# Worked Problems in Binder Design: An EF-Hand Protein as Target

The target is an EF-hand domain-containing protein from Cryptophyceae, and the binder is a minibinder of 84 residues.

Target sequence: MAELLEESQMQELSKVFRTFDLQTKGTLDTRELGACFRCFGYVATEADLADLVNEVGGTVDFAQFVHIMQKKMKDCDPIAEMTAAFKAIDADSDGQISKSELKDVFAMLMGFEPTAVEVDELMREADVDGDGRISQLDFVNVLS

Starting binder sequence: SPRSLKYYQVVRKIKRRIRSLRKKLKAYAGIAGDLLEALEHADPVFQEAVRIGSPEIFADFFVILLYIKYLERKHRELVAAANS

Predicted structure:
């Protein structure tokens, strides 16, 4: 049974579906479904895509596409992905992001080293408790 | 690993927040030059992170959002100092 989608979720799925329904047939073939998956960052083998398409009769209309994507939604959630990202930054695996770890991820992303003062100020923006460390809760709160 | 539809909705929300802040900072161009440069550096990395769809995109968003919050605070401090 499909979960209820918000209007914005439905509009996004509709936009992606129309983008890859190149001949405006109202359906997607295996290749077009694969392109839709790639827009959402899903990796599926050609065999997996063929199985999905065959299960619904050889082509995928919009209602079937929505159902397939809803099932993928249930396979992961944003909190689990944020937790994985937090753990990737937390090199020491101590459950906290240090100033050193924040400096490193900042430099990797931005392409320049922040000053010690800048790192302190960045910590201030994340560190609600003022303990000089960023908890997983702090991390999620910034992203919310 | 696969990414959920909720994941991409959060990504789009964050992208809109960043784009809105870029527009606001450009309105302050004479005062917020450092803010404009920071956003220009973050925008290309943000676009690449969305393209590859990795768990690291949330680490990137975290850093970008912190830096923008920091720059906004510095802007407020500069305005307050000018008015004293």
């Amino acid at each position: 049974m499909a979960e209820l989608l918000e209007e914005s979720q439905m509009q996004e799925l509709s936009k992606v579906f129309r983008t890859f329904d190149l001949q405006t047939k109202g359906t997607l073939d295996t290749r077009e479904l694969g392109a839709c998956f790639r827009c959402f960052g899903y990796v599926a083998t050609e065999a997996d895509l063929a199985d999905l398409v065959n299960e619904v009769g050889g082509t995928v209309d919009f209602a079937q596409f929505v159902h397939i994507m809803q099932k993928k939604m249930k396979d992961c959630d944003p909190i689990a992905e944020m937790t994985a990202a937090f753990k990737a930054i937390d090199a020491d695996s101590d459950g906290q992001i240090s100033k050193s770890e924040l400096k490193d991820v900042f430099a990797m992303l931005m392409g320049f080293e922040p000053t010690a003062v800048e790192v302190d100020e960045l910590m201030r923006e994340a560190d609600v408790d003022g303990d000089g460390r960023i908890s997983q809760l702090d991390f999620v709160n910034v992203l919310s | 690993s696969p990414r959920s539809l909720k994941y991409y909705q959060v990504v789009r929300k964050i992208k809109r927040r960043i784009r809105s802040l870029r527009k606001k900072l450009k309105a302050y161009a004479g005062i917020a030059g450092d803010l404009l440069e920071a956003l220009e550096h973050a925008d290309p990395v943000f676009q690449e992170a969305v393209r590859i769809g990795s768990p690291e995109i949330f680490a990137d968003f975290f850093v970008i959002l912190l830096y923008i919050k920091y720059l906004e605070r510095k802007h407020r401090e500069l305005v307050a100092a000018a008015n004293s």

Every structure and every change in binding described here was computed by a predictive model; none was measured at the bench.

## 1. Glu56 to Tyr

Problem: The starting design is the first incumbent, the design each mutant must beat. Categorise the replacement of the binder's Glu56, in the loop before helix 3, with Tyr: affinity-enhancing, affinity-reducing or affinity-neutral.

Solution: Affinity-reducing, by prediction. The starting design stays the incumbent. Glu56 has no steady contact with the target, so no lost contact accounts for the result. Tyr56 is not placed with confidence either, and the cause stays open.

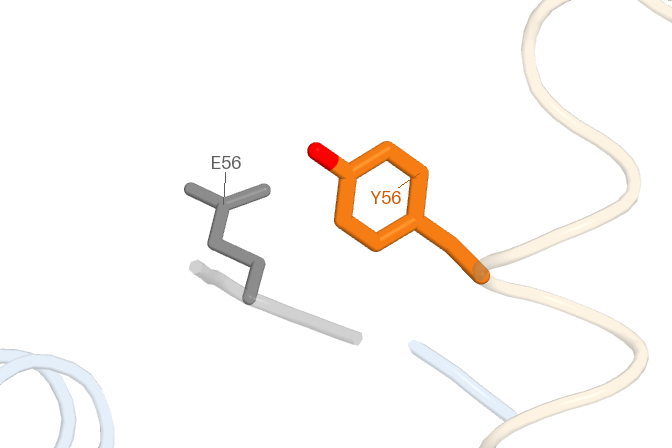
Glu56 to Tyr, with the old side chain in gray and the new one in orange, laid onto the earlier pose; no target residue (blue) is close enough to be drawn. Dashes in these pictures mark polar contacts in a single prediction; the text follows the consensus of the predictions, so the two can differ.

## 2. Phe62 to Leu

Problem: Phe62 sits in the binder's helix 3. How is the thermodynamic favourability of binding affected by replacing it with Leu?

Solution: It is predicted to go down, so the incumbent keeps Phe62. In the incumbent, Phe62 packs against the target's Ala126, Ile134, Phe139 and Val142, a nonpolar group. The mutant's pose is too uncertain to read new contacts. Leu is also nonpolar, but it is smaller and has no aromatic ring, so it probably fills this site less well.

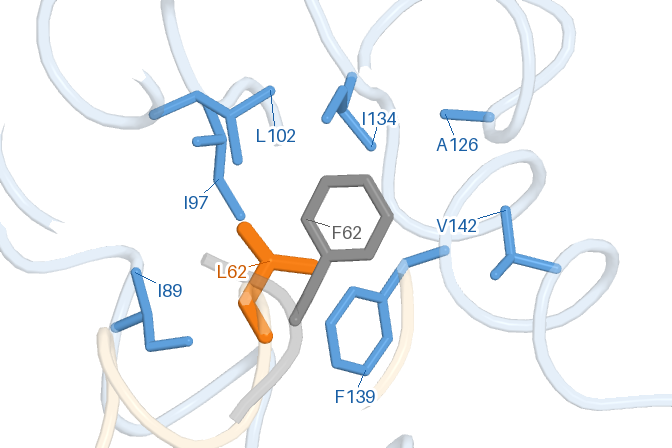
Phe62 to Leu, shown with the target's Ile89, Ile97, Leu102, Ala126, Ile134, Phe139 and Val142.

## 3. Ser4 to Leu

Problem: Ser4 lies in the loop leading into the binder's helix 1. True or false: replacing it with Leu strengthens binding to the target.

Solution: False; binding is predicted to get weaker, and Ser4 stays. The Ser4 side chain hydrogen-bonds to the backbone of the target's Cys76 and also packs against that residue. Leu's side chain cannot form a hydrogen bond, which may be the cost here. Where Leu4 would settle is not predicted reliably.

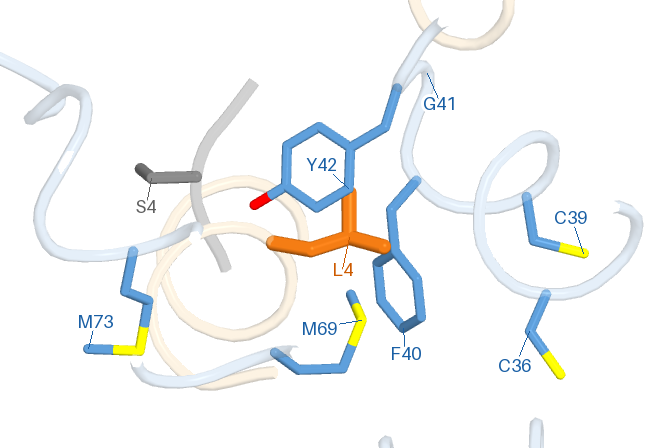
Ser4 to Leu, laid onto the earlier pose, with the target's Cys36, Cys39, Phe40, Gly41, Tyr42, Met69 and Met73.

## 4. Leu66 to Tyr

Problem: Leu66 is in helix 3 of the binder, one turn on from Phe62. Would replacing it with Tyr be considered an affinity-maturing change?

Solution: No, it is predicted to erode affinity, and the mutant is set aside. Leu66 packs against the target's Leu102, Glu125, Ala126 and Val142. Tyr is larger and carries a polar hydroxyl, so it is likely a poor match for a site that Leu already fills. The model gives no dependable position for the new side chain.

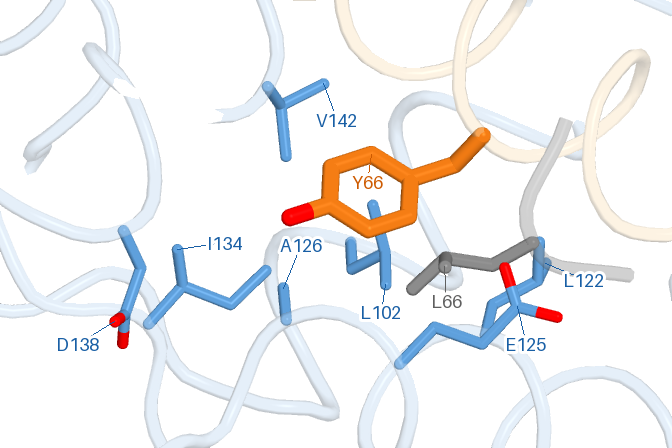
Leu66 to Tyr, shown with the target's Leu102, Leu122, Glu125, Ala126, Ile134, Asp138 and Val142.

## 5. Tyr7 to Asp

Problem: Tyr7 is in the binder's helix 1. Would replacing it with Asp hurt how this binder sticks to the target?

Solution: Yes, it's predicted to hurt, and Tyr7 is kept. Tyr7 packs against the target's Glu81. Asp would bring a negative charge towards a residue that is already negative, and repulsion is a plausible reason for the loss. The contacts of Asp7 itself cannot be read with confidence.

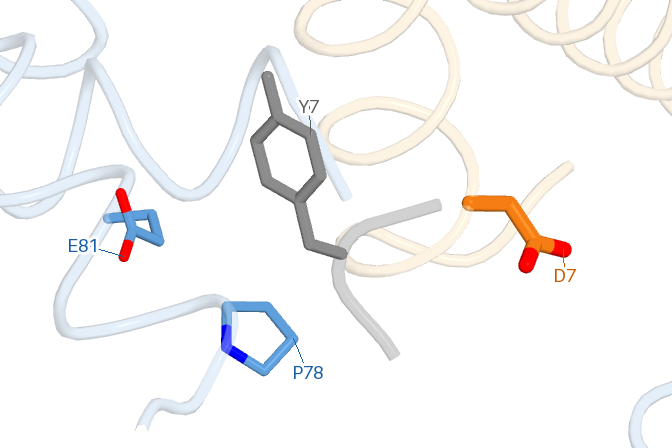
Tyr7 to Asp, laid onto the earlier pose, with the target's Pro78 and Glu81.

## 6. Glu77 to Arg

Problem: Glu77 is near the end of the binder's helix 3. Categorise its replacement with Arg: affinity-enhancing, affinity-reducing or affinity-neutral.

Solution: Affinity-enhancing, by prediction. Arg77 is carried forward in the new incumbent. Neither Glu77 nor Arg77 holds a steady contact with the target in this comparison. Elsewhere, Tyr70 gains packing on the target's Glu118, while Tyr8 loses packing on Gly41 and Arg73 loses it on Arg124. One possible reason is charge: this stretch of the target includes Glu118, Glu121 and Glu125, which should suit a positive residue better than a negative one.

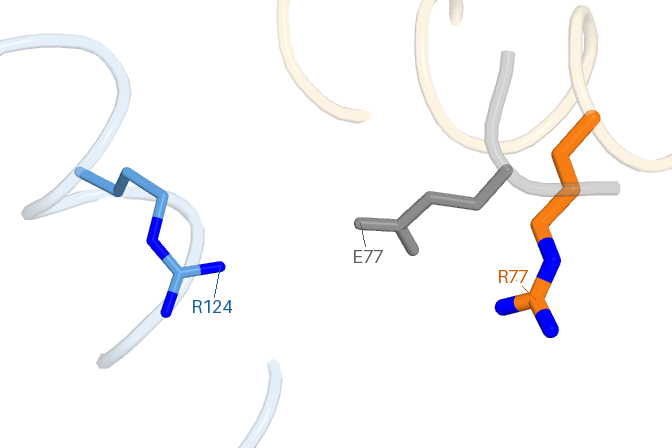
Glu77 to Arg, shown with the target's Arg124.

## 7. Pro2 to Phe

Problem: Pro2 is in the loop at the start of the binder. How is the thermodynamic favourability of binding affected by replacing it with Phe?

Solution: It is predicted to go up, and Phe2 joins Arg77 in the incumbent. Pro2 has no steady contact with the target, whereas Phe2 packs against Tyr42 and Lys72. Nearby, Arg3 gains packing on the target's Glu81, and Leu5 gains it on Gln9 and Phe40. The larger aromatic side chain probably helps by covering target surface that Pro2 leaves free.

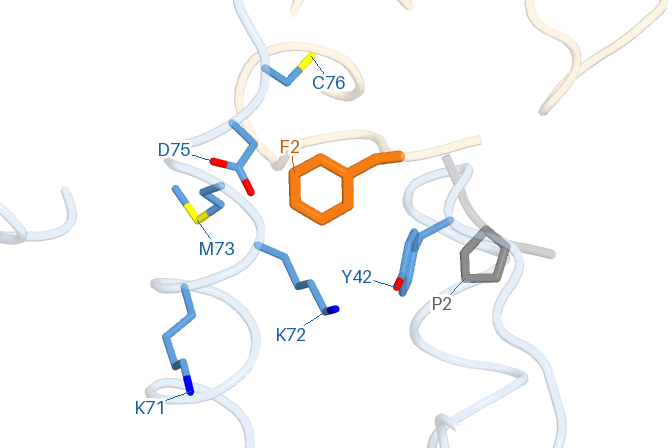
Pro2 to Phe, with the old binder laid onto the new pose and the target's Tyr42, Lys71, Lys72, Met73, Asp75 and Cys76.

## 8. Phe58 to Tyr

Problem: Phe58 is at the start of the binder's helix 3. True or false: replacing it with Tyr strengthens binding to the target.

Solution: True, binding is predicted to improve, and Tyr58 is carried forward. Both side chains pack against the target's Glu81, Met82 and Leu143, so the aromatic contact is kept. Other contacts shift. Lys6 gains packing on Met82, Val10 gains it on Leu143, and the Lys13 side chain gains a hydrogen bond to the backbone of Val142. In exchange, Arg3 loses its salt bridge and packing with Glu81, and Tyr7 loses its packing there. The gains may outweigh the losses, but the contacts alone do not prove it.

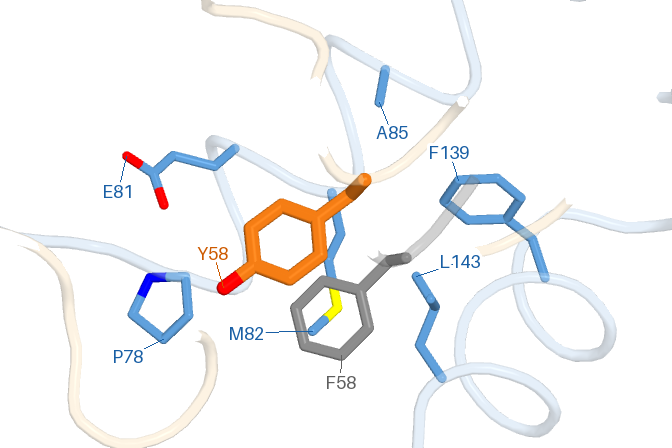
Phe58 to Tyr, shown with the target's Pro78, Glu81, Met82, Ala85, Phe139 and Leu143.

## 9. Phe62 to Asp

Problem: Position 62 is tested again, in the new incumbent. Would replacing Phe62 with Asp be considered an affinity-maturing change?

Solution: No, it is predicted to erode affinity, and by a wide margin. Phe62 stays. It still packs against the target's Ala126, Ile134, Phe139 and Val142. Asp is small and charged, so it likely suits these nonpolar neighbours very badly. No trustworthy pose emerges for the mutant.

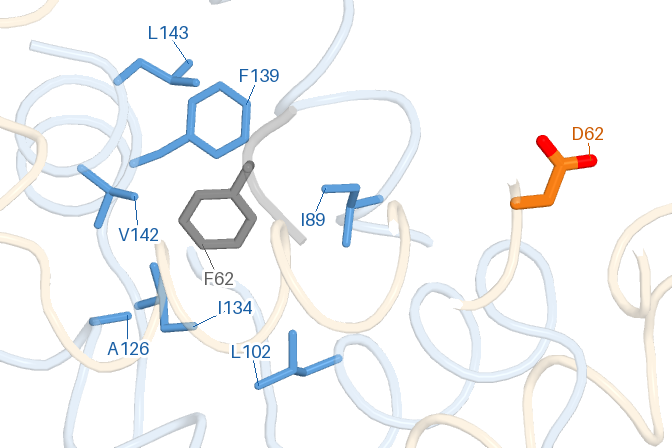
Phe62 to Asp, laid onto the earlier pose, with the target's Ile89, Leu102, Ala126, Ile134, Phe139, Val142 and Leu143.

## 10. Leu66 to Phe with Arg73 to Val

Problem: Two residues of the binder's helix 3 change together. Would replacing Leu66 with Phe and Arg73 with Val hurt how this binder sticks to the target?

Solution: Yes, it's predicted to hurt badly, and neither replacement is kept. Leu66 packs against the target's Leu102, Glu125, Ala126 and Val142. Arg73 forms a salt bridge with Glu125, though it also sits near the like-charged Arg124. Val cannot form that salt bridge, and Phe is bulkier than Leu. Either could be to blame, and the pair cannot be separated here, since the mutant's contacts are unresolved.

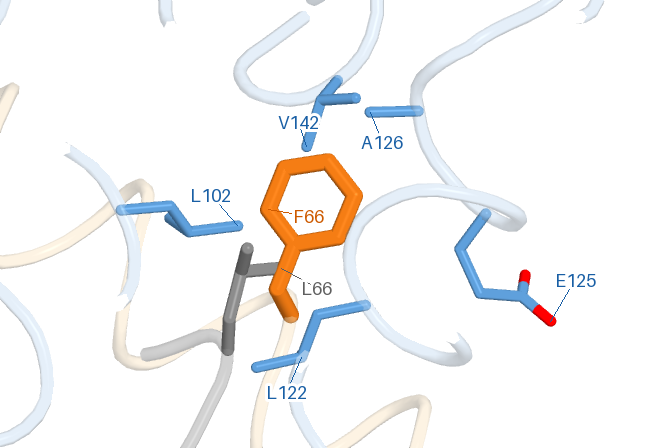
Leu66 to Phe, shown with the target's Leu102, Leu122, Glu125, Ala126 and Val142.

## 11. Tyr58 to Asp

Problem: Categorise the replacement of the incumbent's Tyr58 with Asp: affinity-enhancing, affinity-reducing or affinity-neutral.

Solution: Affinity-reducing, by a large predicted margin. Tyr58 remains. It packs against the target's Glu81, Met82 and Leu143. Asp gives up the aromatic ring and places a negative charge near Glu81, which probably explains the loss. The side chain's new surroundings are not predicted with any certainty.

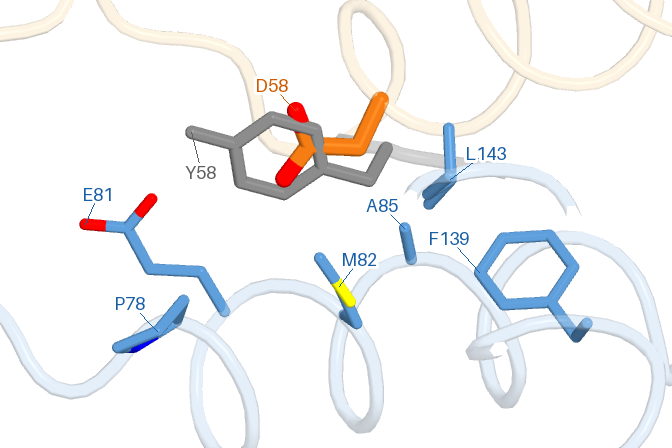
Tyr58 to Asp, shown with the target's Pro78, Glu81, Met82, Ala85, Phe139 and Leu143.

## 12. Gln9 to Glu with Arg12 to Lys

Problem: Both residues are in the binder's helix 1. How is the thermodynamic favourability of binding affected by replacing Gln9 with Glu and Arg12 with Lys?

Solution: It is predicted to go up, and both replacements are carried forward. The contacts do not explain why. Gln9 hydrogen-bonds to the target's Ser8 and packs against Glu12, while Glu9 makes only slight contact with the target's Gln9. Arg12 has a salt bridge with the target's Glu12 and lies near the like-charged Lys15, while Lys12 only grazes Glu12. The two changes came together, so neither can be credited alone.

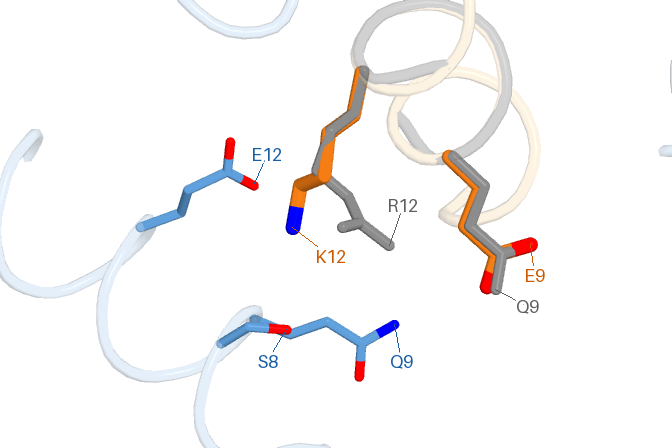
Gln9 to Glu and Arg12 to Lys, with the old binder laid onto the new pose and the target's Ser8, Gln9 and Glu12.

## 13. Ser1 to Ala

Problem: Ser1 is the binder's first residue. True or false: replacing it with Ala strengthens binding to the target.

Solution: False; binding is predicted to be essentially unchanged, and the incumbent keeps Ser1. Ser1 touches the target's Gly41, Tyr42 and Val43 only lightly, and Ala1 does no more with Phe40. Tyr8 loses a hydrogen bond to the backbone of Phe40, with no clear effect on the outcome. With so little contact at stake, a flat result is unsurprising.

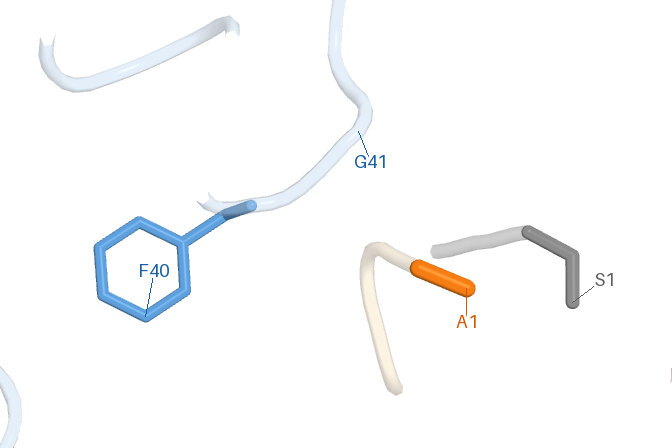
Ser1 to Ala, with the old binder laid onto the new pose and the target's Phe40 and Gly41.

## 14. Leu66 to Trp

Problem: Would replacing Leu66 with Trp, this time with no other change, be considered an affinity-maturing change?

Solution: No, it is predicted to erode affinity severely, and Leu66 stays. Leu66 packs against the target's Leu102, Glu125, Ala126 and Val142. Trp is much larger, and the site probably cannot take the extra bulk. The model does not settle on a position for it.

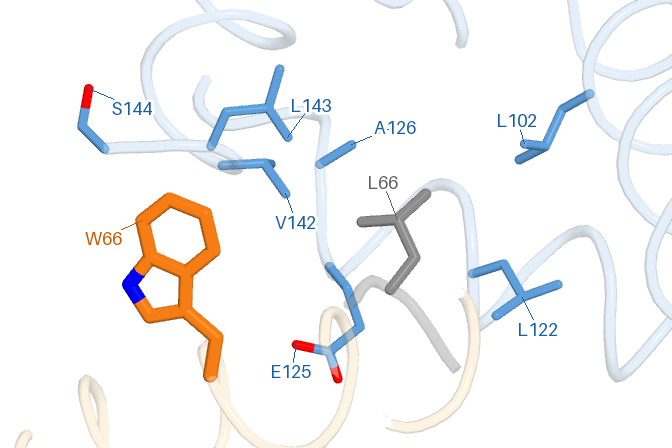
Leu66 to Trp, laid onto the earlier pose, with the target's Leu102, Leu122, Glu125, Ala126, Val142, Leu143 and Ser144.

## 15. Ser1 to Arg with Leu66 to Trp

Problem: Would replacing Ser1 with Arg and Leu66 with Trp hurt how this binder sticks to the target?

Solution: Yes, it's predicted to hurt, again by a wide margin, and the incumbent stands. Trp66 alone already causes a large loss, so it is probably enough to account for this one. Ser1 makes only light contact with Gly41, Tyr42 and Val43. The effect of Arg1 on its own remains unknown, as the mutant's pose is unclear.

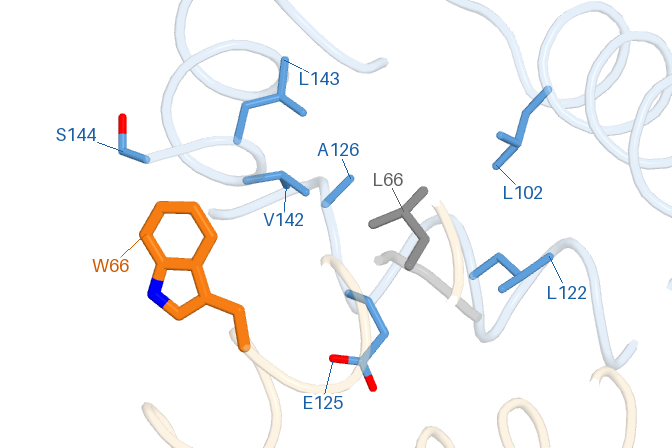
Leu66 to Trp in the mutant that also carries Ser1 to Arg, laid onto the earlier pose, with the target's Leu102, Leu122, Glu125, Ala126, Val142, Leu143 and Ser144.

## 16. Leu66 to Asn with Tyr67 to Trp

Problem: These neighbours are both in the binder's helix 3. Categorise the replacement of Leu66 with Asn and Tyr67 with Trp: affinity-enhancing, affinity-reducing or affinity-neutral.

Solution: Affinity-reducing, with a large predicted loss, so both residues stay as they were. Leu66 has its usual packing on Leu102, Glu125, Ala126 and Val142, and Tyr67 packs against the target's Phe106, Met110 and Leu122. Asn is polar and likely a poor substitute for Leu, but Trp67 may contribute too. The two are not tested apart, and the new contacts cannot be read.

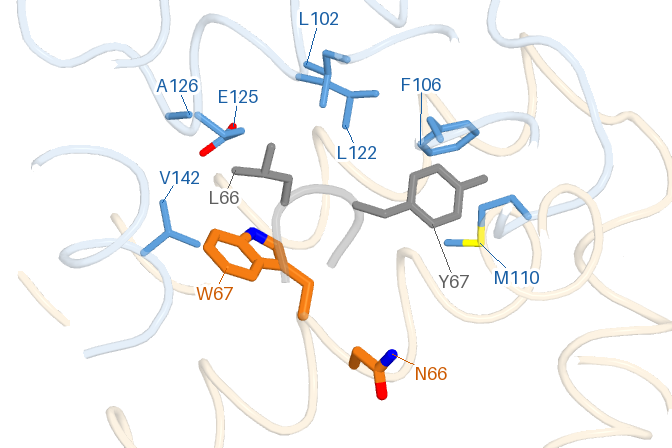
Leu66 to Asn and Tyr67 to Trp, laid onto the earlier pose, with the target's Leu102, Phe106, Met110, Leu122, Glu125, Ala126 and Val142.

## The best design

The overall best is the mutant from Problem 12. It carries Pro2 to Phe, Gln9 to Glu, Arg12 to Lys, Phe58 to Tyr and Glu77 to Arg, and it is predicted to bind far better than the starting design.

Final binder sequence: SFRSLKYYEVVKKIKRRIRSLRKKLKAYAGIAGDLLEALEHADPVFQEAVRIGSPEIYADFFVILLYIKYLERKHRRLVAAANS

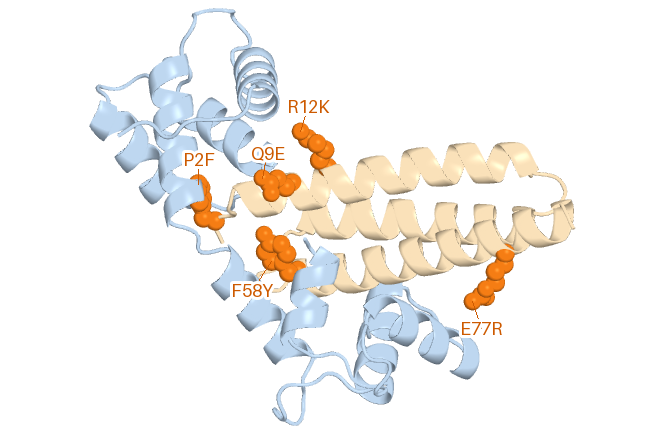
The whole final complex, with the target in pale blue, the binder in pale orange, and the side chains that differ from the start as orange spheres.

## What this target wants from a binder

The predictions favor a nonpolar core along the binder's helix 3. Leu66 is its most demanding position: Tyr and Trp each fail there alone, and Phe and Asn fail in company with other changes. Position 62 favors Phe, with Leu worse and Asp far worse. Val63, Ile64 and Leu65 also pack against nonpolar target residues, including Leu109 and Leu143, though they were never varied.

Position 58 wants an aromatic residue. Tyr is preferred to Phe, and Asp is strongly disfavored. Position 2 favors Phe over Pro, and in the final design Phe2 packs against Phe37, Tyr42, Lys72, Met73 and Cys76. Ser is preferred to Leu at position 4, while position 1 accepts Ser or Ala equally.

Towards the end of helix 3, positive charge looks useful. In the final model, Arg77 forms a salt bridge with the target's Glu121 and Arg73 forms one with Glu125, despite Arg124 nearby. The case for Arg73 is less certain, because it was replaced only alongside Leu66.

The main things to avoid are polar, charged or oversized side chains at position 66, the loss of the aromatic ring at 58 or 62, and new negative charge near Glu81, as with Asp at 7 or 58. That last warning should not be stretched to the whole surface, since Glu9 belongs to a favorable pair whose benefit the contacts leave unexplained.